The starting design is a helical minibinder of 86 residues, and its target is a DUF4303 domain-containing protein from Oxalobacteraceae.

Target sequence: MVPGSSQAPPHYMNDFERFAYDEICTVLANVDTYADPDIYALSFHVFDIGDDPRYPVLQLGYNTLSQATASALSASNAEEAKWNFAFWLQNDLQFIGEPGTQGGLLLQAHLKASGIWYTDEEEDADFDQCMQTADRITAYFVEACVRIAQALHASGMIEQKFSKPIPIIVHELEYYDEIAVQTSRANPPGLTKEFENWIASM

Starting binder sequence: SEELKKELIAKLKIFMKVDDELDALRAEIKRDAAEGVTEEVIRKKQELADGLHALYIAEFFTVDEYRIASGASPQPVKYIKRLLSK

In silico complex, binder last:
Amino acid sequence: MVPGSSQAPPHYMNDFERFAYDEICTVLANVDTYADPDIYALSFHVFDIGDDPRYPVLQLGYNTLSQATASALSASNAEEAKWNFAFWLQNDLQFIGEPGTQGGLLLQAHLKASGIWYTDEEEDADFDQCMQTADRITAYFVEACVRIAQALHASGMIEQKFSKPIPIIVHELEYYDEIAVQTSRANPPGLTKEFENWIASM
Amino acid sequence: SEELKKELIAKLKIFMKVDDELDALRAEIKRDAAEGVTEEVIRKKQELADGLHALYIAEFFTVDEYRIASGASPQPVKYIKRLLSK
Repeated sequence: MVPGSSQAPPHYMNDFERFAYDEICTVLANVDTYADPDIYALSFHVFDIGDDPRYPVLQLGYNTLSQATASALSASNAEEAKWNFAFWLQNDLQFIGEPGTQGGLLLQAHLKASGIWYTDEEEDADFDQCMQTADRITAYFVEACVRIAQALHASGMIEQKFSKPIPIIVHELEYYDEIAVQTSRANPPGLTKEFENWIASM
Repeated sequence: SEELKKELIAKLKIFMKVDDELDALRAEIKRDAAEGVTEEVIRKKQELADGLHALYIAEFFTVDEYRIASGASPQPVKYIKRLLSK
């Protein structure tokens, strides 16, 4: 296929997104595909540190068909074992965005410079108003995760590393129609159809 | 309904506690492995983590069942979690 497919992050990415892309490339390069030859999906698990929406984090992980088969005994069906993150390996390859880390400093700087931030005093004074800002923070962070996933696929490194394209699921612990839409946008057409069908079946 | 919202909040508290305990135990196992703690000690802690993981899965489904039954969108659940975390 395309030789020399390793590529820098897209120039339109901000400093946080470029940092995150580079970190993920490094981490994925070190995944041992001989030890785990049946990796079928990557997880971009989005959650808020301390349940505080000002501090979103991307948790990188993967699952194997072996784990999905083993966990099917606990799940309601095979599709749930395969696609519900709660049943995955929990291998925690990397956390990106944590407060105090380089990623967290870049992320917080971007949010503040973008005008989508609020203080504890503001939250105490008007919680509902701050939650509207929190929604904008979450929307930004999810879109950043989608852009990074798109860039990883476009670089060819996913197909090179895993010998085939595999889906990157961009998700939280709760699965809504929006999760299927954002995951579909993050991946090449058709790659996430099984995941989307699982969400639709719920 | 107000009664279903109260049940959702109660279930969220349980789920958040189980999630925190599992995270803490997994972090402890990683630290122990890095520090050369014996395999037997790590295995016993892993057995505890496996039990917490099973409870985490059960509590996650309970929260989701109540969310669907109550008609709550994801945004209010997220806001409730923020209030409970303060």

The binder's second helix lays Y56, I57, F60 and F61 across a patch that includes the target's A86, F87 and L173. Its third helix packs against target F127 and M131, while K81, R82 and K86 pair with nearby acidic side chains. The first helix reaches target Q90 and D92. All structures and binding outcomes here are computational estimates, and none has been measured. Mutations always refer to the binder.

We begin with M16N+H53Q+D64H+E65Q. M16 grazes target D51, H53 hydrogen-bonds to the backbone of target A86, D64 sits near the like-charged target E174, and E65 has no steady contact. Predicted affinity increases, making this the best design so far. The binder shifts: Q53 hydrogen-bonds to target Q90, and H64 packs on target E174 and bonds to the Y175 backbone. N16 and Q65 make only glancing contact, while R26 gains a salt bridge to target D92. Removing the repulsion at position 64 is a plausible contributor, though no mutation is tested alone.

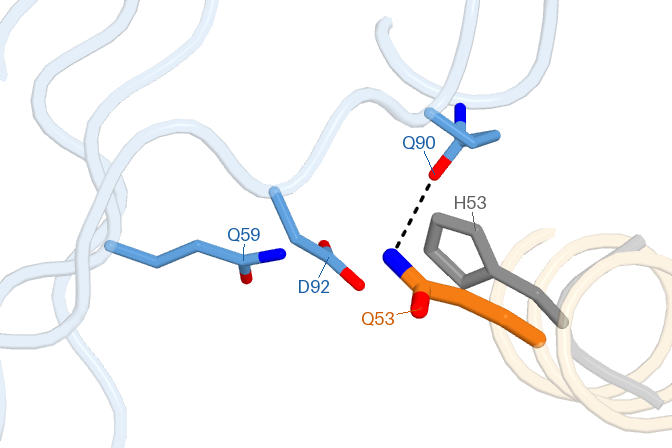
H53Q near target Q59, Q90 and D92, with the old binder laid onto the new pose, the old side chain in gray, the new one in orange and target residues in blue. In every panel, a dashed line is a polar contact in that particular model; a bond that most other predictions lack is treated as absent in the text.

On that background, D32E+A49S changes two residues that have no steady contact with the target. The result is a predicted gain, and both mutations are carried forward. Neither new side chain engages the target, and the binder loses R26's salt bridge and Q53's hydrogen bond to target Q90. The contacts do not explain this improvement.

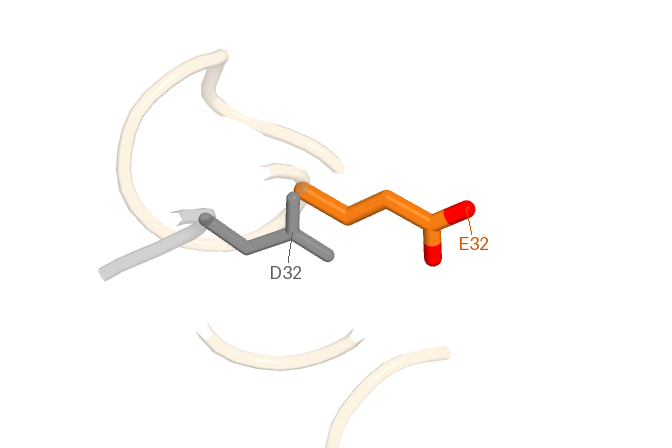
D32E, with no target residue close enough to be drawn.

R67A+L83M replaces an arginine that forms a salt bridge with target E174 and a leucine that packs on target F127. It is expected to reduce affinity sharply, so it is dropped. No reliable pose emerges, which leaves the new contacts unknown. Alanine cannot keep the charge pair, and flexible methionine may fit the aromatic ring less well than leucine.

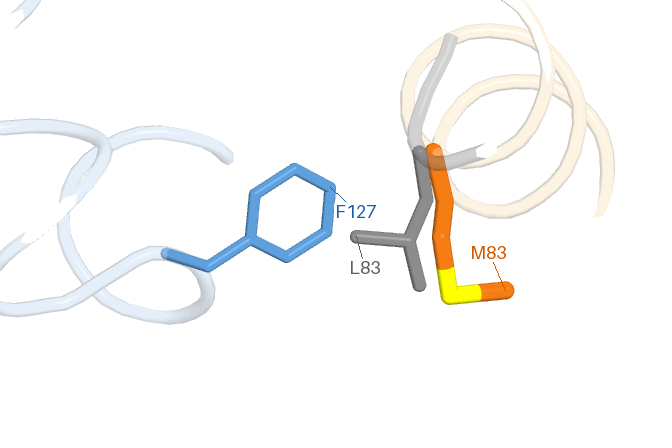
L83M beside target F127.

N16M+E32D+H64E+Y79P restores two starting residues with little or no target contact and changes two well-connected ones. H64 touches target E174, Y175 and Y176, while Y79 packs on target P53, M131 and A134 and hydrogen-bonds to D135. Predicted affinity falls steeply, and the variant is set aside. Its placement is uncertain, but glutamate would put negative charge back beside target E174, and proline could disrupt the third helix.

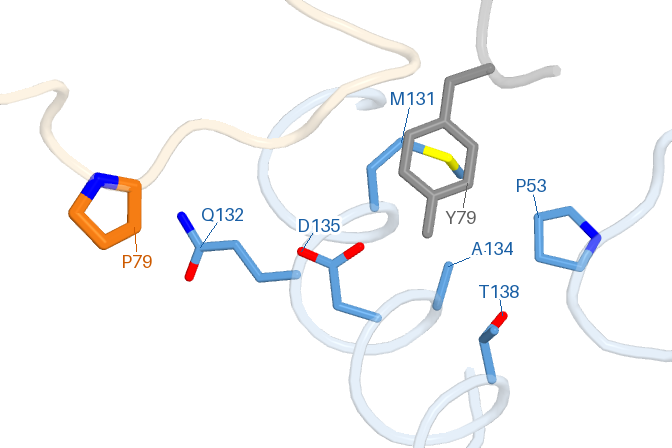
Y79P laid onto the earlier pose, near target P53, M131, A134 and D135.

In the best design so far, F61 packs on target Y175, W198 and M202, R67 pairs with target E174, and K78 bonds to target T138 and E172. Changing them with F61I+R67M+K78S brings a large predicted loss, with no dependable pose, so all three stay as they were. Giving up an aromatic ring along with positive charges that face glutamates could account for it.

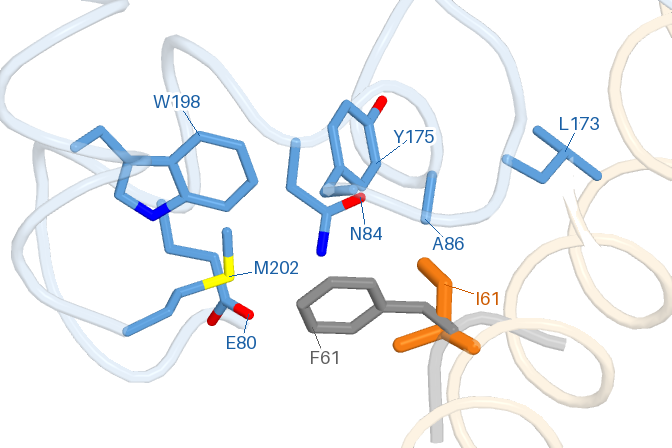
F61I laid onto the earlier pose, near target L173, Y175, W198 and M202.

Next comes A54Q+I57L+Q75E+K86R. A54 brushes target A86, I57 packs on target F85, A86 and L173, Q75 grazes target F127 and D128, and K86 pairs with target E123 and D124. Predicted affinity decreases greatly, and the variant is discarded without a convincing pose. E75 would bring negative charge toward an acidic surface. The swaps at 57 and 86 preserve chemistry but alter shape, which may also matter.

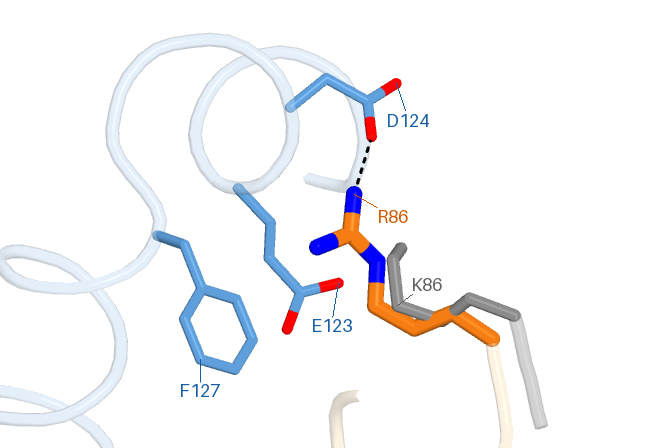
K86R beside target E123, D124 and F127.

I57M+Y79I+R82Y+K86R revisits the contacts of I57, Y79 and K86. It also replaces R82, which packs on target F127 and forms salt bridges with D52 and E123. This combination is expected to weaken binding substantially and is not kept. The binder cannot be placed reliably. Tyrosine at 82 would give up the salt bridges, and isoleucine at 79 has no polar tip to offer target D135.

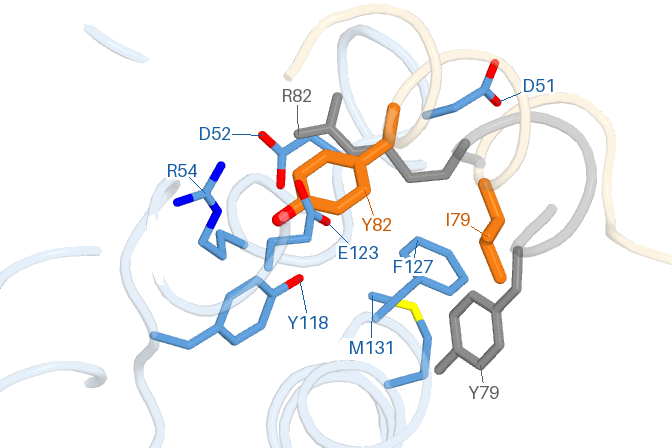
Y79I+R82Y laid onto the earlier pose, near target D52, E123, F127 and M131.

F61R+Y79R puts arginine in place of two aromatic residues, one packed against target Y175, W198 and M202, the other against target M131 and D135. The predicted loss is large, and the best design so far stands. In a shifted pose, R61 pairs with target E80, while R79 packs on target F127 and M131 and pairs with D128. I57 moves off target F85 and L173 toward F87. The new salt bridges may not repay the lost packing, but either mutation could be responsible.

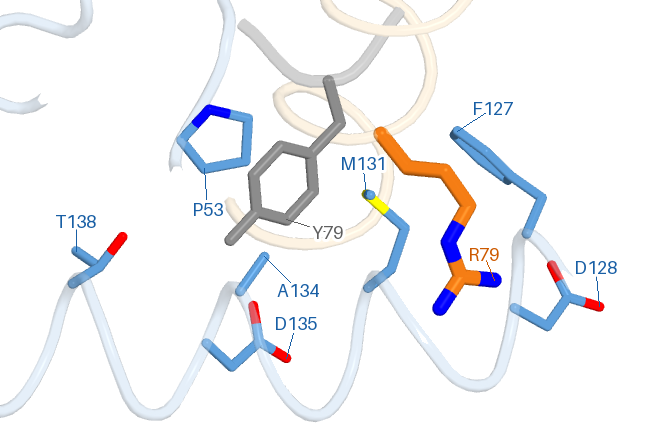
Y79R among target F127, D128, M131 and D135.

Y79M+L83A changes the tyrosine bonded to target D135 and the leucine resting on target F127. Predicted affinity drops markedly, no trustworthy pose is found, and the pair is left behind. Methionine cannot reproduce the tyrosine's hydrogen bonding, and alanine probably leaves the target's aromatic ring less covered.

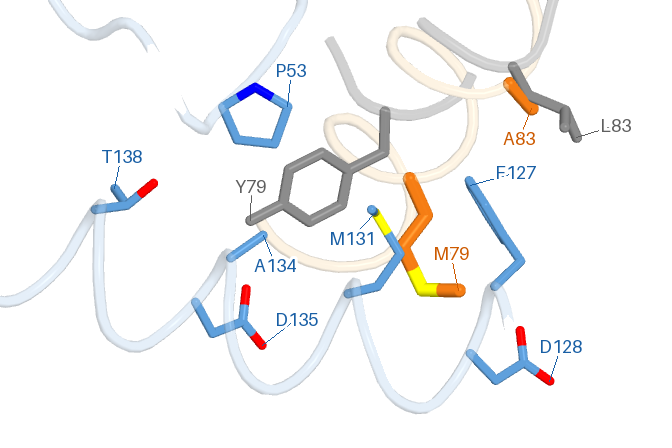
Y79M+L83A near target F127, M131 and D135.

In D19S+A58N+V77I+R82F, the outgoing D19 lies near the like-charged target D51, A58 grazes target A86, V77 contacts target E174, and R82 bridges to target D52 and E123. Another large loss is predicted, so none is adopted. With the pose unresolved, the cause is open. Serine should ease a repulsion, but both aromatic replacements at 82 accompany losses, suggesting that its positive charge is useful.

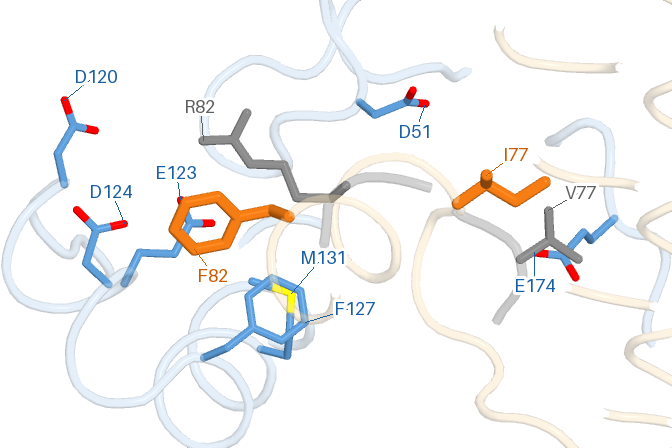
R82F+V77I laid onto the earlier pose, near target D51, E123, F127 and E174.

A34P+E35K+Y79R combines changes at two first-helix positions lacking steady target contact with replacement of the tyrosine at target M131 and D135. Predicted affinity increases greatly, and this becomes the best design so far. The pose shifts, with R79 packing on target F127 and M131 and forming a salt bridge with D135. R26 regains target D92 and packs on F95, while S49 bonds to the target's L89 backbone. I57 leaves target F85 and L173, and D19 moves clear of target D51.

Arginine seems suited to this site, with a long stem for packing and a charged tip for aspartate. Yet Y79R also appeared in a large predicted loss alongside F61R, so its company matters. P34 and K35 make no steady target contact, but they may help by altering the binder's shape or charge.

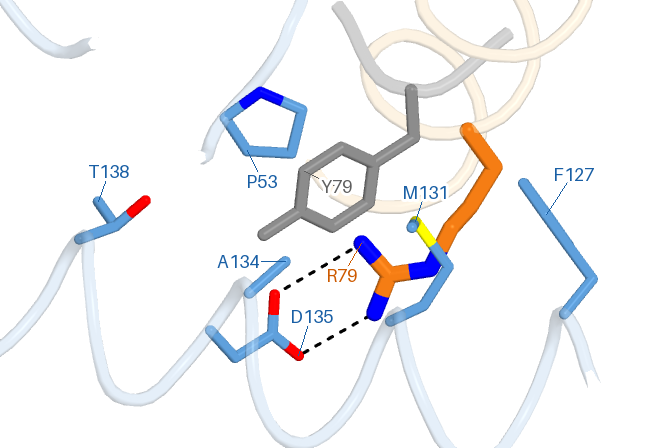
Y79R among target P53, F127, M131 and D135.

From this new base comes Q53H+Q75P+R79T. Q53 now hydrogen-bonds to the backbone of target F87 and W88, Q75 barely reaches target D135, and R79 forms a salt bridge with it. The variant is expected to reduce affinity heavily and is rejected. It has no well-defined pose. Threonine lacks arginine's reach and charge, histidine may miss the backbone bonds, and proline may disturb the helix.

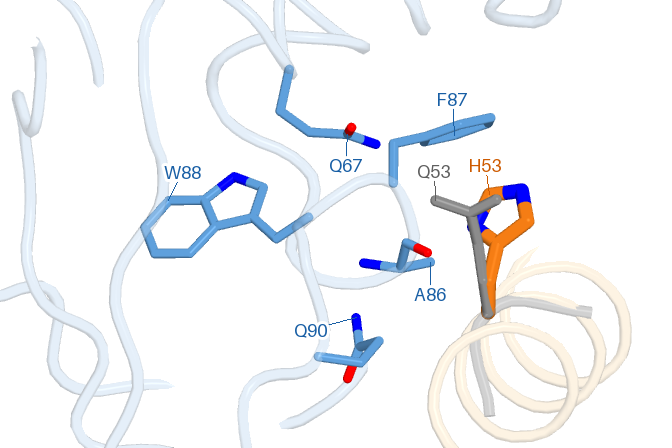
Q53H laid onto the earlier pose, near target A86, F87, W88 and Q90.

R26F+S49R+P74F+S85H installs bulky residues around the interface. R26 contacts target D92 and F95, P74 packs on target Y176, and S49 and S85 bond to the backbone of target L89 and G50, respectively. Predicted affinity declines steeply, so the originals remain. No clear pose is available, but larger side chains could crowd the serines' close approach to the backbone, and F26 cannot form a salt bridge.

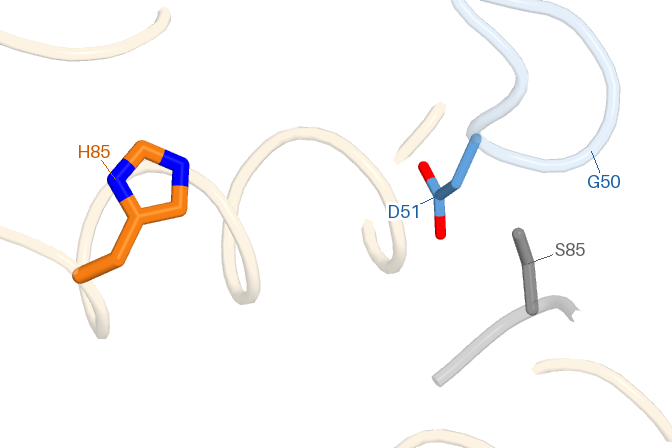
S85H laid onto the earlier pose, beside target G50 and D51.

Q53L+I57M+K81E alters the glutamine bonded to the target's F87 and W88 backbone, the isoleucine on target A86 and F87, and the lysine against target D51. A large predicted loss follows, without a credible pose, and the variant goes no further. Leucine cannot make glutamine's side-chain hydrogen bonds, and E81 would probably repel the aspartate.

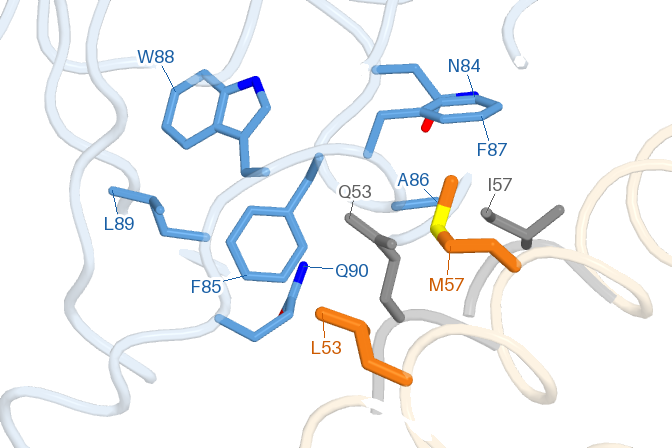
Q53L+I57M laid onto the earlier pose, near target A86, F87, W88 and Q90.

S49L+Q53I+L83K+K86G replaces both residues that bond to the target backbone between F87 and L89, along with L83 on target F127 and K86 at target E123 and D124. Binding is predicted to be much weaker, and these mutations are not retained. The pose is again uncertain. Lost hydrogen bonds, poorer nonpolar packing and lost salt bridges are all reasonable suspects.

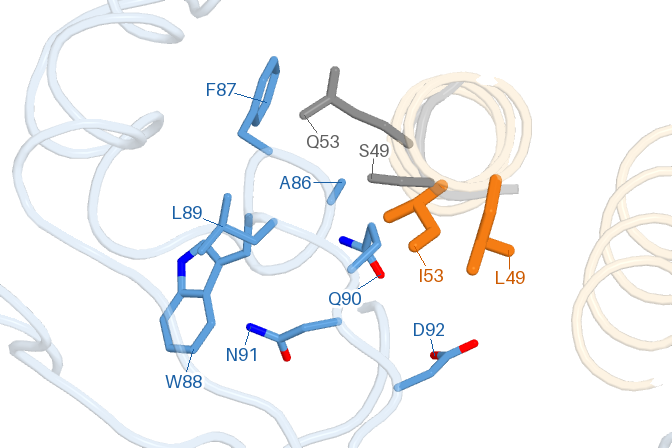
Q53I+S49L laid onto the earlier pose, near target F87, W88, L89 and Q90.

S49E+H64R+S85A changes the serines bonded to target L89 and G50 and the histidine bonded to target E174. Predicted affinity decreases sharply, leaving the best design so far in place. E49 has no steady contact, A85 only grazes target G50 and D51, and R64 packs on target M202 instead of pairing with E174. R26 also loses target D92 and F95. The missing hydrogen bonds are a likely cause, and a positive charge near an acidic residue evidently does not guarantee a salt bridge.

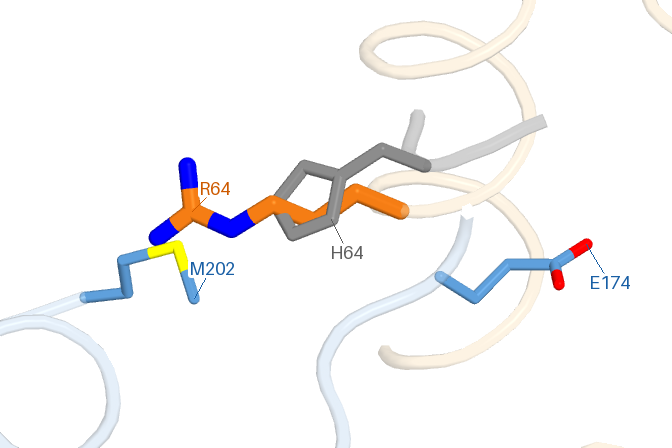
H64R near target E174 and M202.

The overall best design carries M16N+D32E+A34P+E35K+A49S+H53Q+D64H+E65Q+Y79R. Its modelled interface is confident, and its predicted affinity is far above that of the start.

Final binder sequence: SEELKKELIAKLKIFNKVDDELDALRAEIKREAPKGVTEEVIRKKQELSDGLQALYIAEFFTVHQYRIASGASPQPVKRIKRLLSK

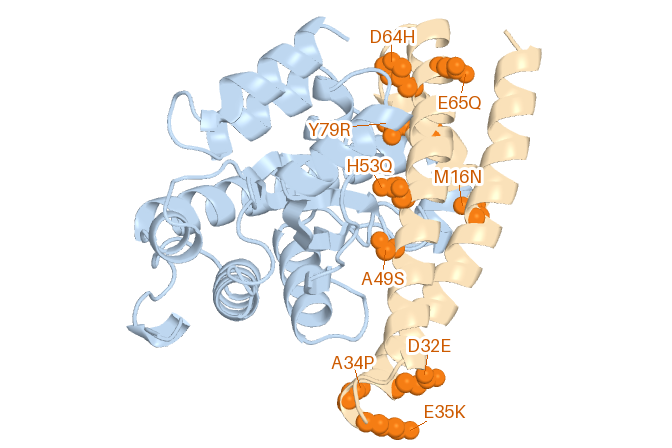
The whole final complex, with the target in pale blue, the binder in pale orange and side chains that differ from the start as orange spheres.

The predictions favor a binder that combines nonpolar packing with well-placed positive charge, although the grouped mutations leave each residue's share uncertain. Aromatic or branched side chains at Y56, I57 and F60 cover the target's F85 to F87 stretch and L173, while L83 rests on target F127. Basic residues meet the target's acids: R26 at D92, R67 at E174, K78 at E172, R79 at D135, R82 at D52 and E123, and K86 at E123 and D124. Small polar S49 and S85, together with the longer Q53, hydrogen-bond to target backbone, and H64 bonds to target E174.

The predictions argue against acidic residues facing those acidic patches, bulky or nonpolar replacements for the backbone-binding residues, and new prolines in the third helix. They also favor keeping positive charge at 67 and 82, and a long side chain at 79 that can both pack on target M131 and bond to D135.